# Shaping a nanobody against an MmyB-like ligand binding domain

The target was the MmyB-like transcription regulator ligand binding domain-containing protein from Bifidobacterium, possibly just one domain of it. The binder was a 116-residue nanobody. All structures and binding effects here are computational predictions, with no experimental measurements behind them.

Target: MEFQPMIHPRIHRTHPDIDQQDILEVWRNALVSAPVINSQGSRKVWLTLGFDGQGRLMELASVNDDARLWMVFHAMTPPSRKTLREFLTRGRD

Starting design: QVQLQESGGGLVQPGGSLRLSCAASGDILSIVVMGWYRQSPGKQRELVATISAGGNTHHVYSVKGRFTISRENAKNAWYLQMNSLKPEDTGVYYCHAYLVTNEESWGQGTQVTVSS

Residues are numbered sequentially along each chain, not by an antibody scheme.

The starting design sat on a largely hydrophobic surface. Its CDR2 loop covered the target's strand residues Leu31 and Val32 and reached helical Leu88. CDR1 touched target Leu84 and Arg92, while CDR3 spanned target Leu57, the Pro78–Pro79 loop and the helix bearing Leu84, Arg85 and Leu88. Each mutant was built on the running best and compared with it.

## 1. Asn56Ser

The binder's Asn56, in CDR2, rested against target Val32. With serine there, the starting design was predicted to be outperformed, and the mutant became the running best.

Serine only grazed Val32, and the binder's Leu29 lost its packing against target Arg92. These contacts do not explain the gain.

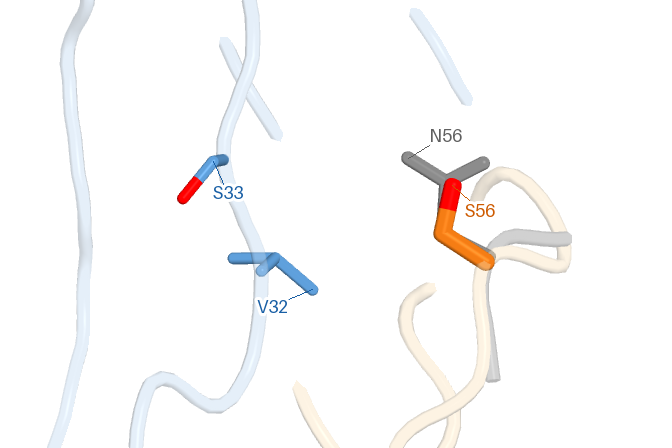
Asn56Ser near target Val32 and Ser33, with the old side chain gray, the new one orange and target residues blue. Here and below, any dashes link polar atoms that lie close in one sampled model; a bond that most other predictions lack is treated as absent in the text.

## 2. Tyr98Trp

Tyr98, in the binder's CDR3, lay against target Phe51, Leu57 and Leu84. With tryptophan, binding was expected to increase greatly, and the change was carried forward.

Trp98 kept the same partners, while binder Val32 gained contact with target Leu88 and binder Asn102 with target Leu84. The larger ring probably filled this hydrophobic patch more fully.

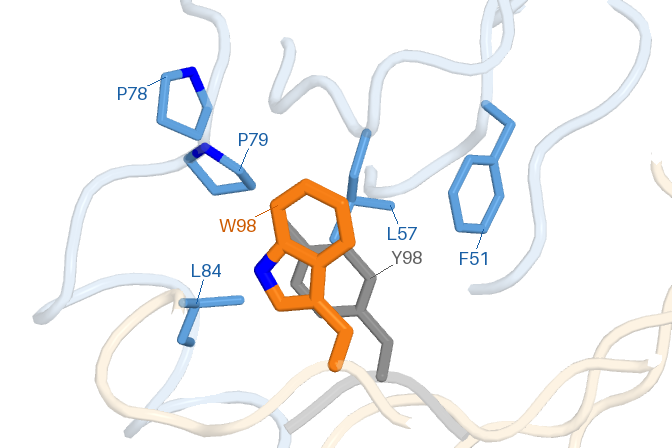
Tyr98Trp among target Phe51, Leu57, Pro78, Pro79 and Leu84.

## 3. His58Tyr

The binder's His58, in CDR2, hydrogen-bonded to target Asn29 and lay against both it and Leu31. The prediction flagged a possible affinity loss, so histidine stayed.

Tyrosine preserved the interactions with Asn29 but lost Leu31. With these neighbors, the longer ring may have been unable to serve both.

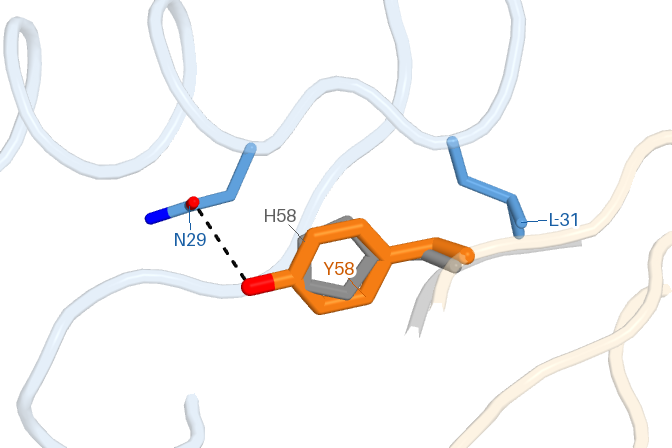
His58Tyr beside target Asn29 and Leu31.

## 4. Gly54Asp

Gly54, in the binder's CDR2, only brushed target Gly91. Against the aspartate mutant, the running best was predicted to be the far better binder, and it was kept.

Asp54 skimmed target Val32, Arg90 and Gly91 without forming a salt bridge. A carboxylate brought to an interface without a partner sheds water for little return, which may have been the cost.

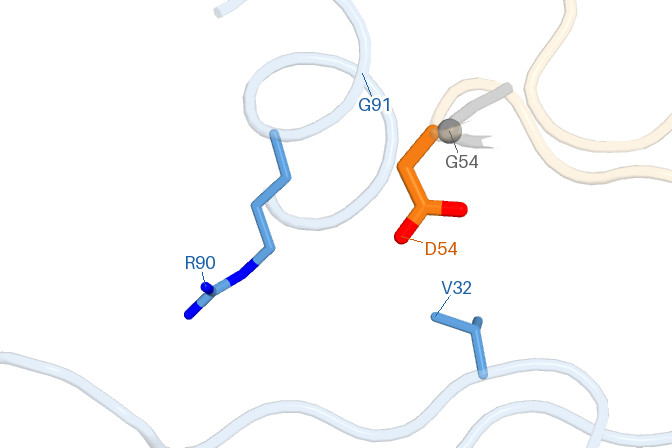
Gly54Asp near target Val32, Arg90 and Gly91.

## 5. Val33Pro

The binder's Val33, in CDR1, contacted target Leu31 and Phe51. With proline, expected binding fell sharply, and the change was dropped.

Pro33 kept Phe51 but traded Leu31 for target Leu57. Proline also lacks a backbone NH and may have distorted the local fold.

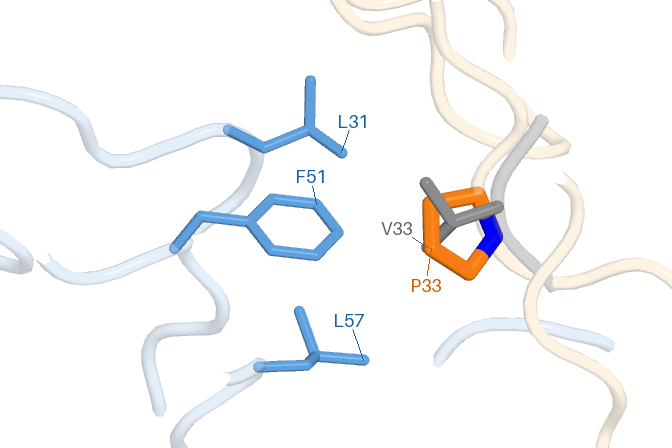
Val33Pro with target Leu31, Phe51 and Leu57.

## 6. Ile51Asn, Ala53Asn and Leu99Phe

In the binder's CDR2, Ile51 grazed target Leu31 and Ala53 rested on target Leu88. In CDR3, Leu99 brushed target Leu84. The prediction flagged a large affinity loss, and none of the changes was kept.

Asn51 made no lasting contact, Asn53 hydrogen-bonded to the Leu88 backbone, and Phe99 remained peripheral. Position 51 usually faces a nanobody's core, where asparagine would fit poorly, but no single change could be blamed.

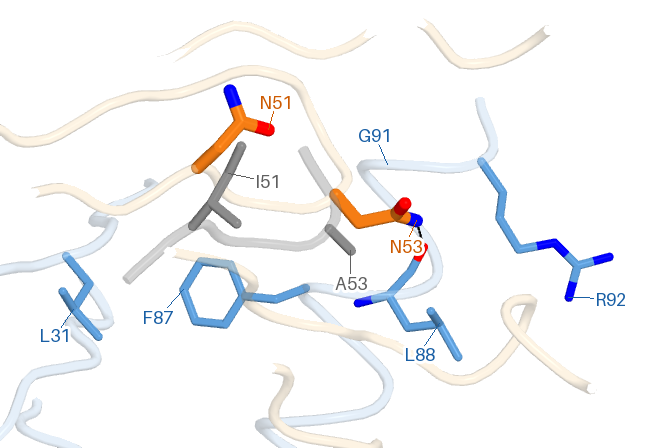
Ala53Asn and Ile51Asn with target Leu31, Phe87, Leu88, Gly91 and Arg92.

## 7. Ser52Ile

Ser52, in the binder's CDR2, sat against target Leu31. The isoleucine mutant was predicted roughly to match the running best, which stayed.

Ile52 reached both Leu31 and Val32 of the target. However, binder Leu47 and Thr50 lost target Phe51, and binder Asn102 lost target Leu84. Gains and losses may have cancelled.

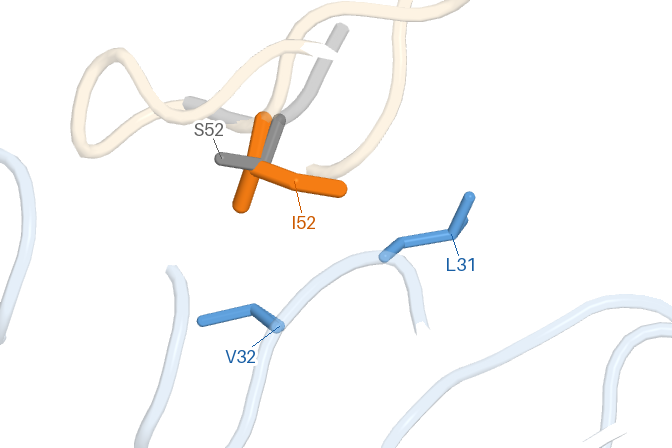
Ser52Ile beside target Leu31 and Val32.

## 8. Ser30Leu, Ile31Leu and Asn102Met

The binder's CDR1 residues Ser30 and Ile31 brushed target Leu88, and Ser30 also brushed Arg92. In CDR3, Asn102 touched target Pro78 and Leu84 and hydrogen-bonded to the Pro79 backbone. Binding was expected to decrease steeply, and the mutant was set aside.

Both leucines stayed marginal. Met102 exchanged its old interactions for target Arg81, and binder Trp98 swapped target Phe51 for Pro78. A displaced CDR3 was a plausible cause, though the changes were not separated here.

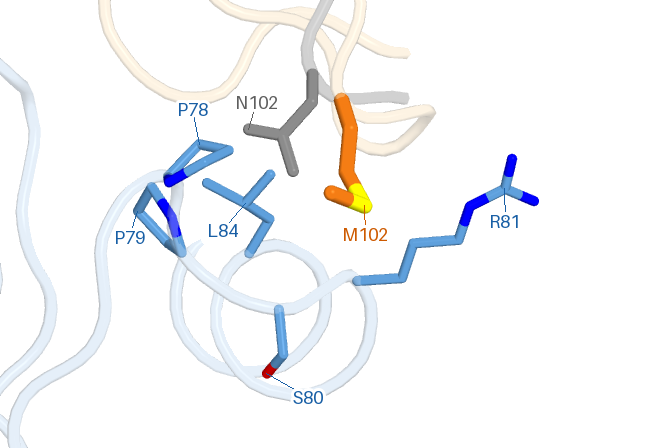
Asn102Met beside target Pro78, Pro79, Ser80, Arg81 and Leu84.

## 9. Val33Ile, Ser56Leu and Val100Ala

Binder Val33 touched target Leu31 and Phe51, and binder Ser56 now rested on target Val32. Val100, in CDR3, lay on the target's Leu84, Arg85 and Leu88. The prediction flagged a major affinity loss, leaving the running best unchanged.

Ile33 met target Leu49 instead, Leu56 only grazed target Ser33, and Ala100 hardly reached the helix. Binder Leu47 and Thr50 lost target Phe51, and binder Ser52 lost target Leu31. Together the changes seemingly loosened the fit.

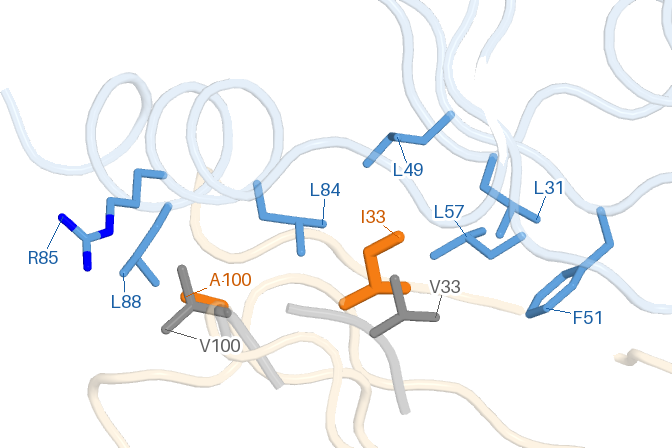
Val100Ala and Val33Ile with target Leu31, Phe51, Leu57, Leu84, Arg85 and Leu88.

## 10. Ser52Lys

Here lysine replaced the binder serine that lay against target Leu31. The running best was predicted to bind far better and was retained.

The mutant could not be placed reliably, so its contacts were unknown. A long, charged side chain probably suited this hydrophobic strand poorly.

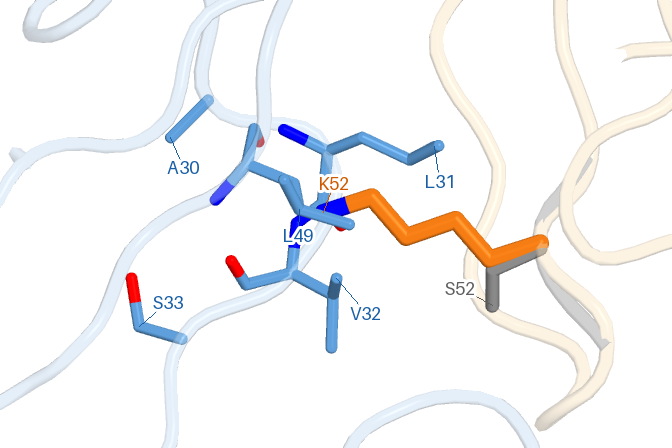
Ser52Lys, laid onto the earlier design's pose, near target Ala30, Leu31, Val32, Ser33 and Leu49.

## 11. Asn102Val

Binder Asn102 touched target Pro78 and Leu84 and bonded to the Pro79 backbone. With valine, binding was expected to stay about level, and asparagine remained.

Val102 lost the hydrogen bond but contacted target Pro78, Arg81 and Leu84, while binder Trp98 also gained Pro78. Added packing apparently compensated for the bond.

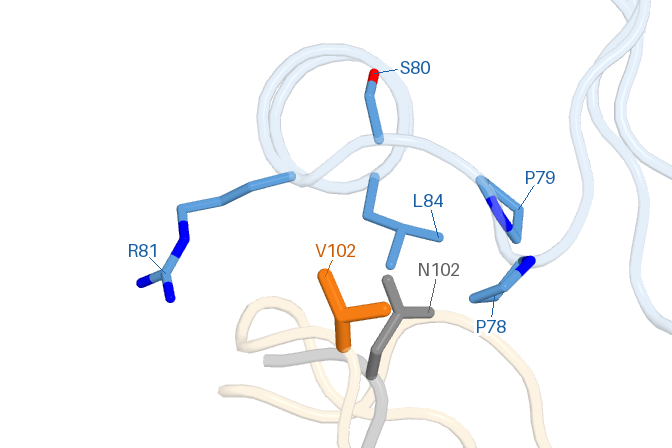
Asn102Val beside target Pro78, Pro79, Ser80, Arg81 and Leu84.

## 12. Ser30Asn, Ser52Val and Val100Ser

Binder Ser30 brushed target Leu88 and Arg92, Ser52 met target Leu31, and Val100 covered target Leu84, Arg85 and Leu88. The prediction flagged little effect on affinity, and the mutant was not adopted.

Asn30 remained marginal, Val52 added target Val32, Ser100 only skimmed the helix, and binder Leu47 lost target Phe51. Better packing at position 52 may have offset losses elsewhere.

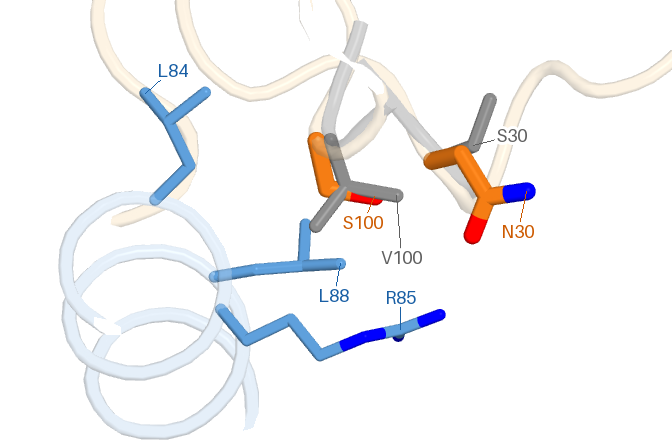
Val100Ser and Ser30Asn with target Leu84, Arg85 and Leu88.

## 13. Ile31Leu

The binder's Ile31 made only glancing contact with target Leu88. The leucine mutant was predicted to be about the equal of the running best, which stayed.

Leucine was just as peripheral. This suggested that the predicted loss in mutant 8 involved its other changes.

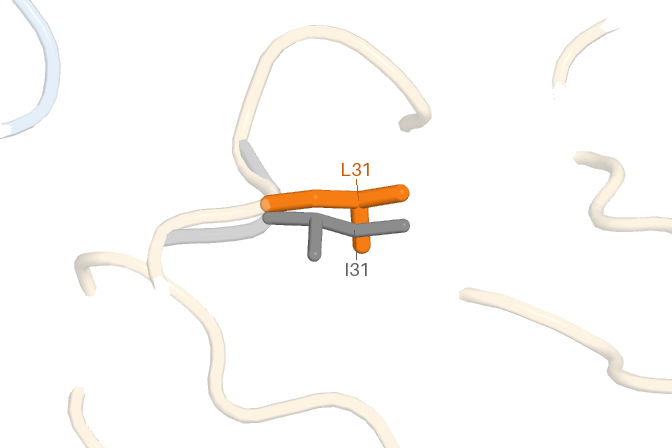
Ile31Leu, with no target residue close enough to be drawn.

## 14. Ser52Asn

Asparagine next replaced binder Ser52, the neighbor of target Leu31. Binding was expected to drop greatly, and serine stayed.

Asn52 merely grazed target Val32. Binder Val32, Val33 and Leu47 lost target Leu88, Leu31 and Phe51, respectively. The site seemingly accepted small or hydrophobic side chains but not larger polar ones.

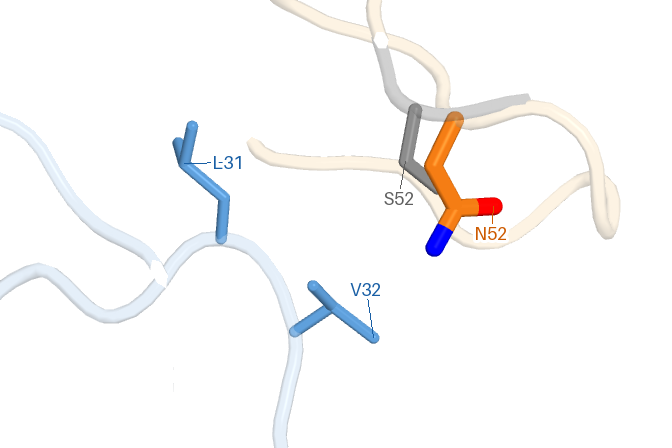
Ser52Asn beside target Leu31 and Val32.

## 15. Leu29Gln, Thr50Arg and Thr57Ile

The backbone of binder Leu29, in CDR1, hydrogen-bonded to target Arg92. In CDR2, Thr50 touched target Leu31 and Phe51, and Thr57 brushed Leu31. The prediction flagged a possible affinity loss, and the changes were discarded.

Gln29 lost the bond, Arg50 kept only Phe51, and Ile57 had no persistent contact. Binder Val32, Leu47 and His58 also lost packing. A charge on this hydrophobic patch may have contributed, but it was not tested alone.

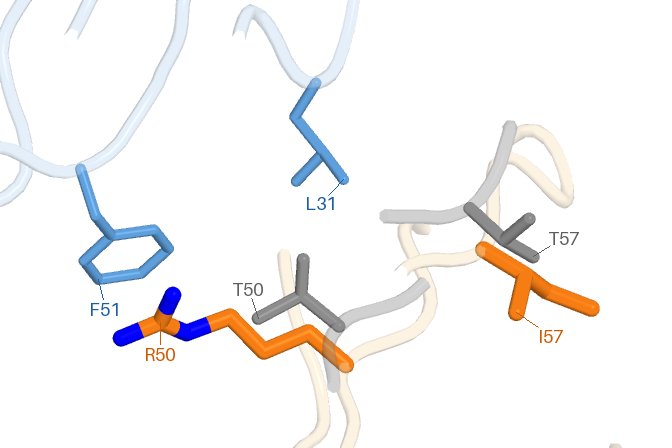
Thr50Arg and Thr57Ile with target Leu31 and Phe51.

## 16. Ser52Ile, Gly54Asp and His58Tyr

In the binder's CDR2, Ser52 met target Leu31, Gly54 brushed target Gly91, and His58 engaged target Asn29 and Leu31. With all three changed, the running best was predicted to be outperformed, and this mutant replaced it.

Ile52 covered target Leu31 and Val32, Asp54 formed a salt bridge with target Arg90, and Tyr58 held both the Asn29 hydrogen bond and Leu31. Binder Val33, Thr50 and Asn102 gave up some packing. None of these changes had helped alone, so together they probably seated the loop differently, letting aspartate reach its partner.

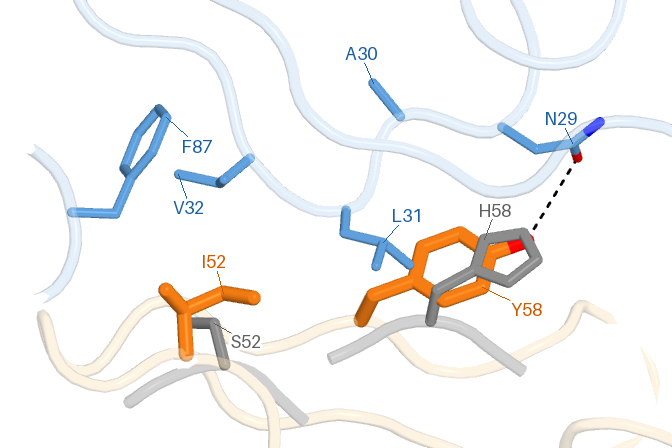
His58Tyr and Ser52Ile with target Asn29, Ala30, Leu31, Val32 and Phe87.

## 17. Leu29Arg

Binder Leu29 now only grazed target Leu88. With arginine, expected binding stayed about level, so leucine remained.

Arg29 was equally marginal, probably leaving its charge in solvent.

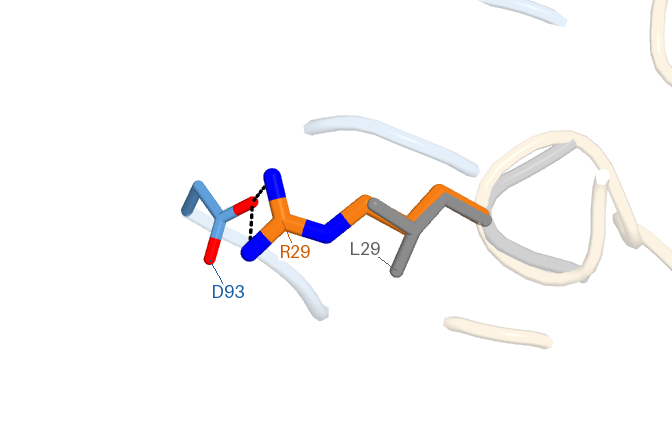
Leu29Arg near target Asp93.

## What the target wanted from a binder

The best design overall was mutant 16, carrying Ser52Ile, Gly54Asp, Asn56Ser, His58Tyr and Tyr98Trp. It was predicted to bind far better than the start, with a confidently modelled interface.

Final design: QVQLQESGGGLVQPGGSLRLSCAASGDILSIVVMGWYRQSPGKQRELVATIIADGSTYHVYSVKGRFTISRENAKNAWYLQMNSLKPEDTGVYYCHAWLVTNEESWGQGTQVTVSS

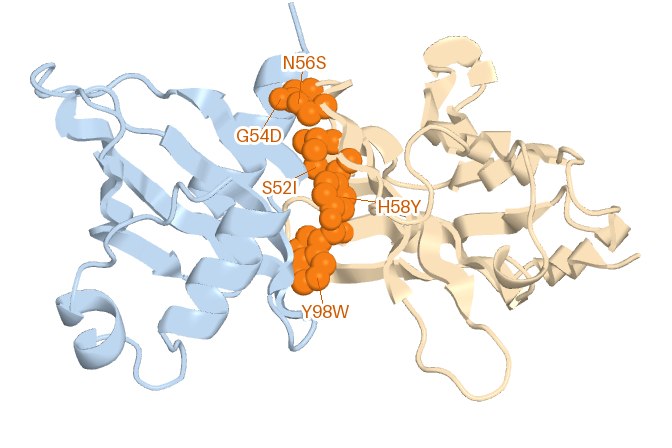
The final complex, with the target pale blue, the binder pale orange and side chains that differ from the start as orange spheres.

The predictions favored a hydrophobic center, with tryptophan at binder position 98 against target Phe51 and Leu57, and framework Leu47 also on Phe51. Compact nonpolar binder residues, Val32, Ala53 and Val100, covered the target's Leu84–Leu88 helix.

Along target Leu31 and Val32, they favored binder Thr50, Ile52 and a small Ser56. Binder Asp54 paired with target Arg90 and binder Tyr58 with target Asn29, but these two were favored only together with Ile52. Binder position 102 accepted either hydrogen-bonding asparagine or compact valine, and peripheral positions 29 and 31 tolerated the single changes tried.

The predictions argued against proline at binder position 33, lysine or asparagine at 52, and an aspartate at 54 left without its salt bridge.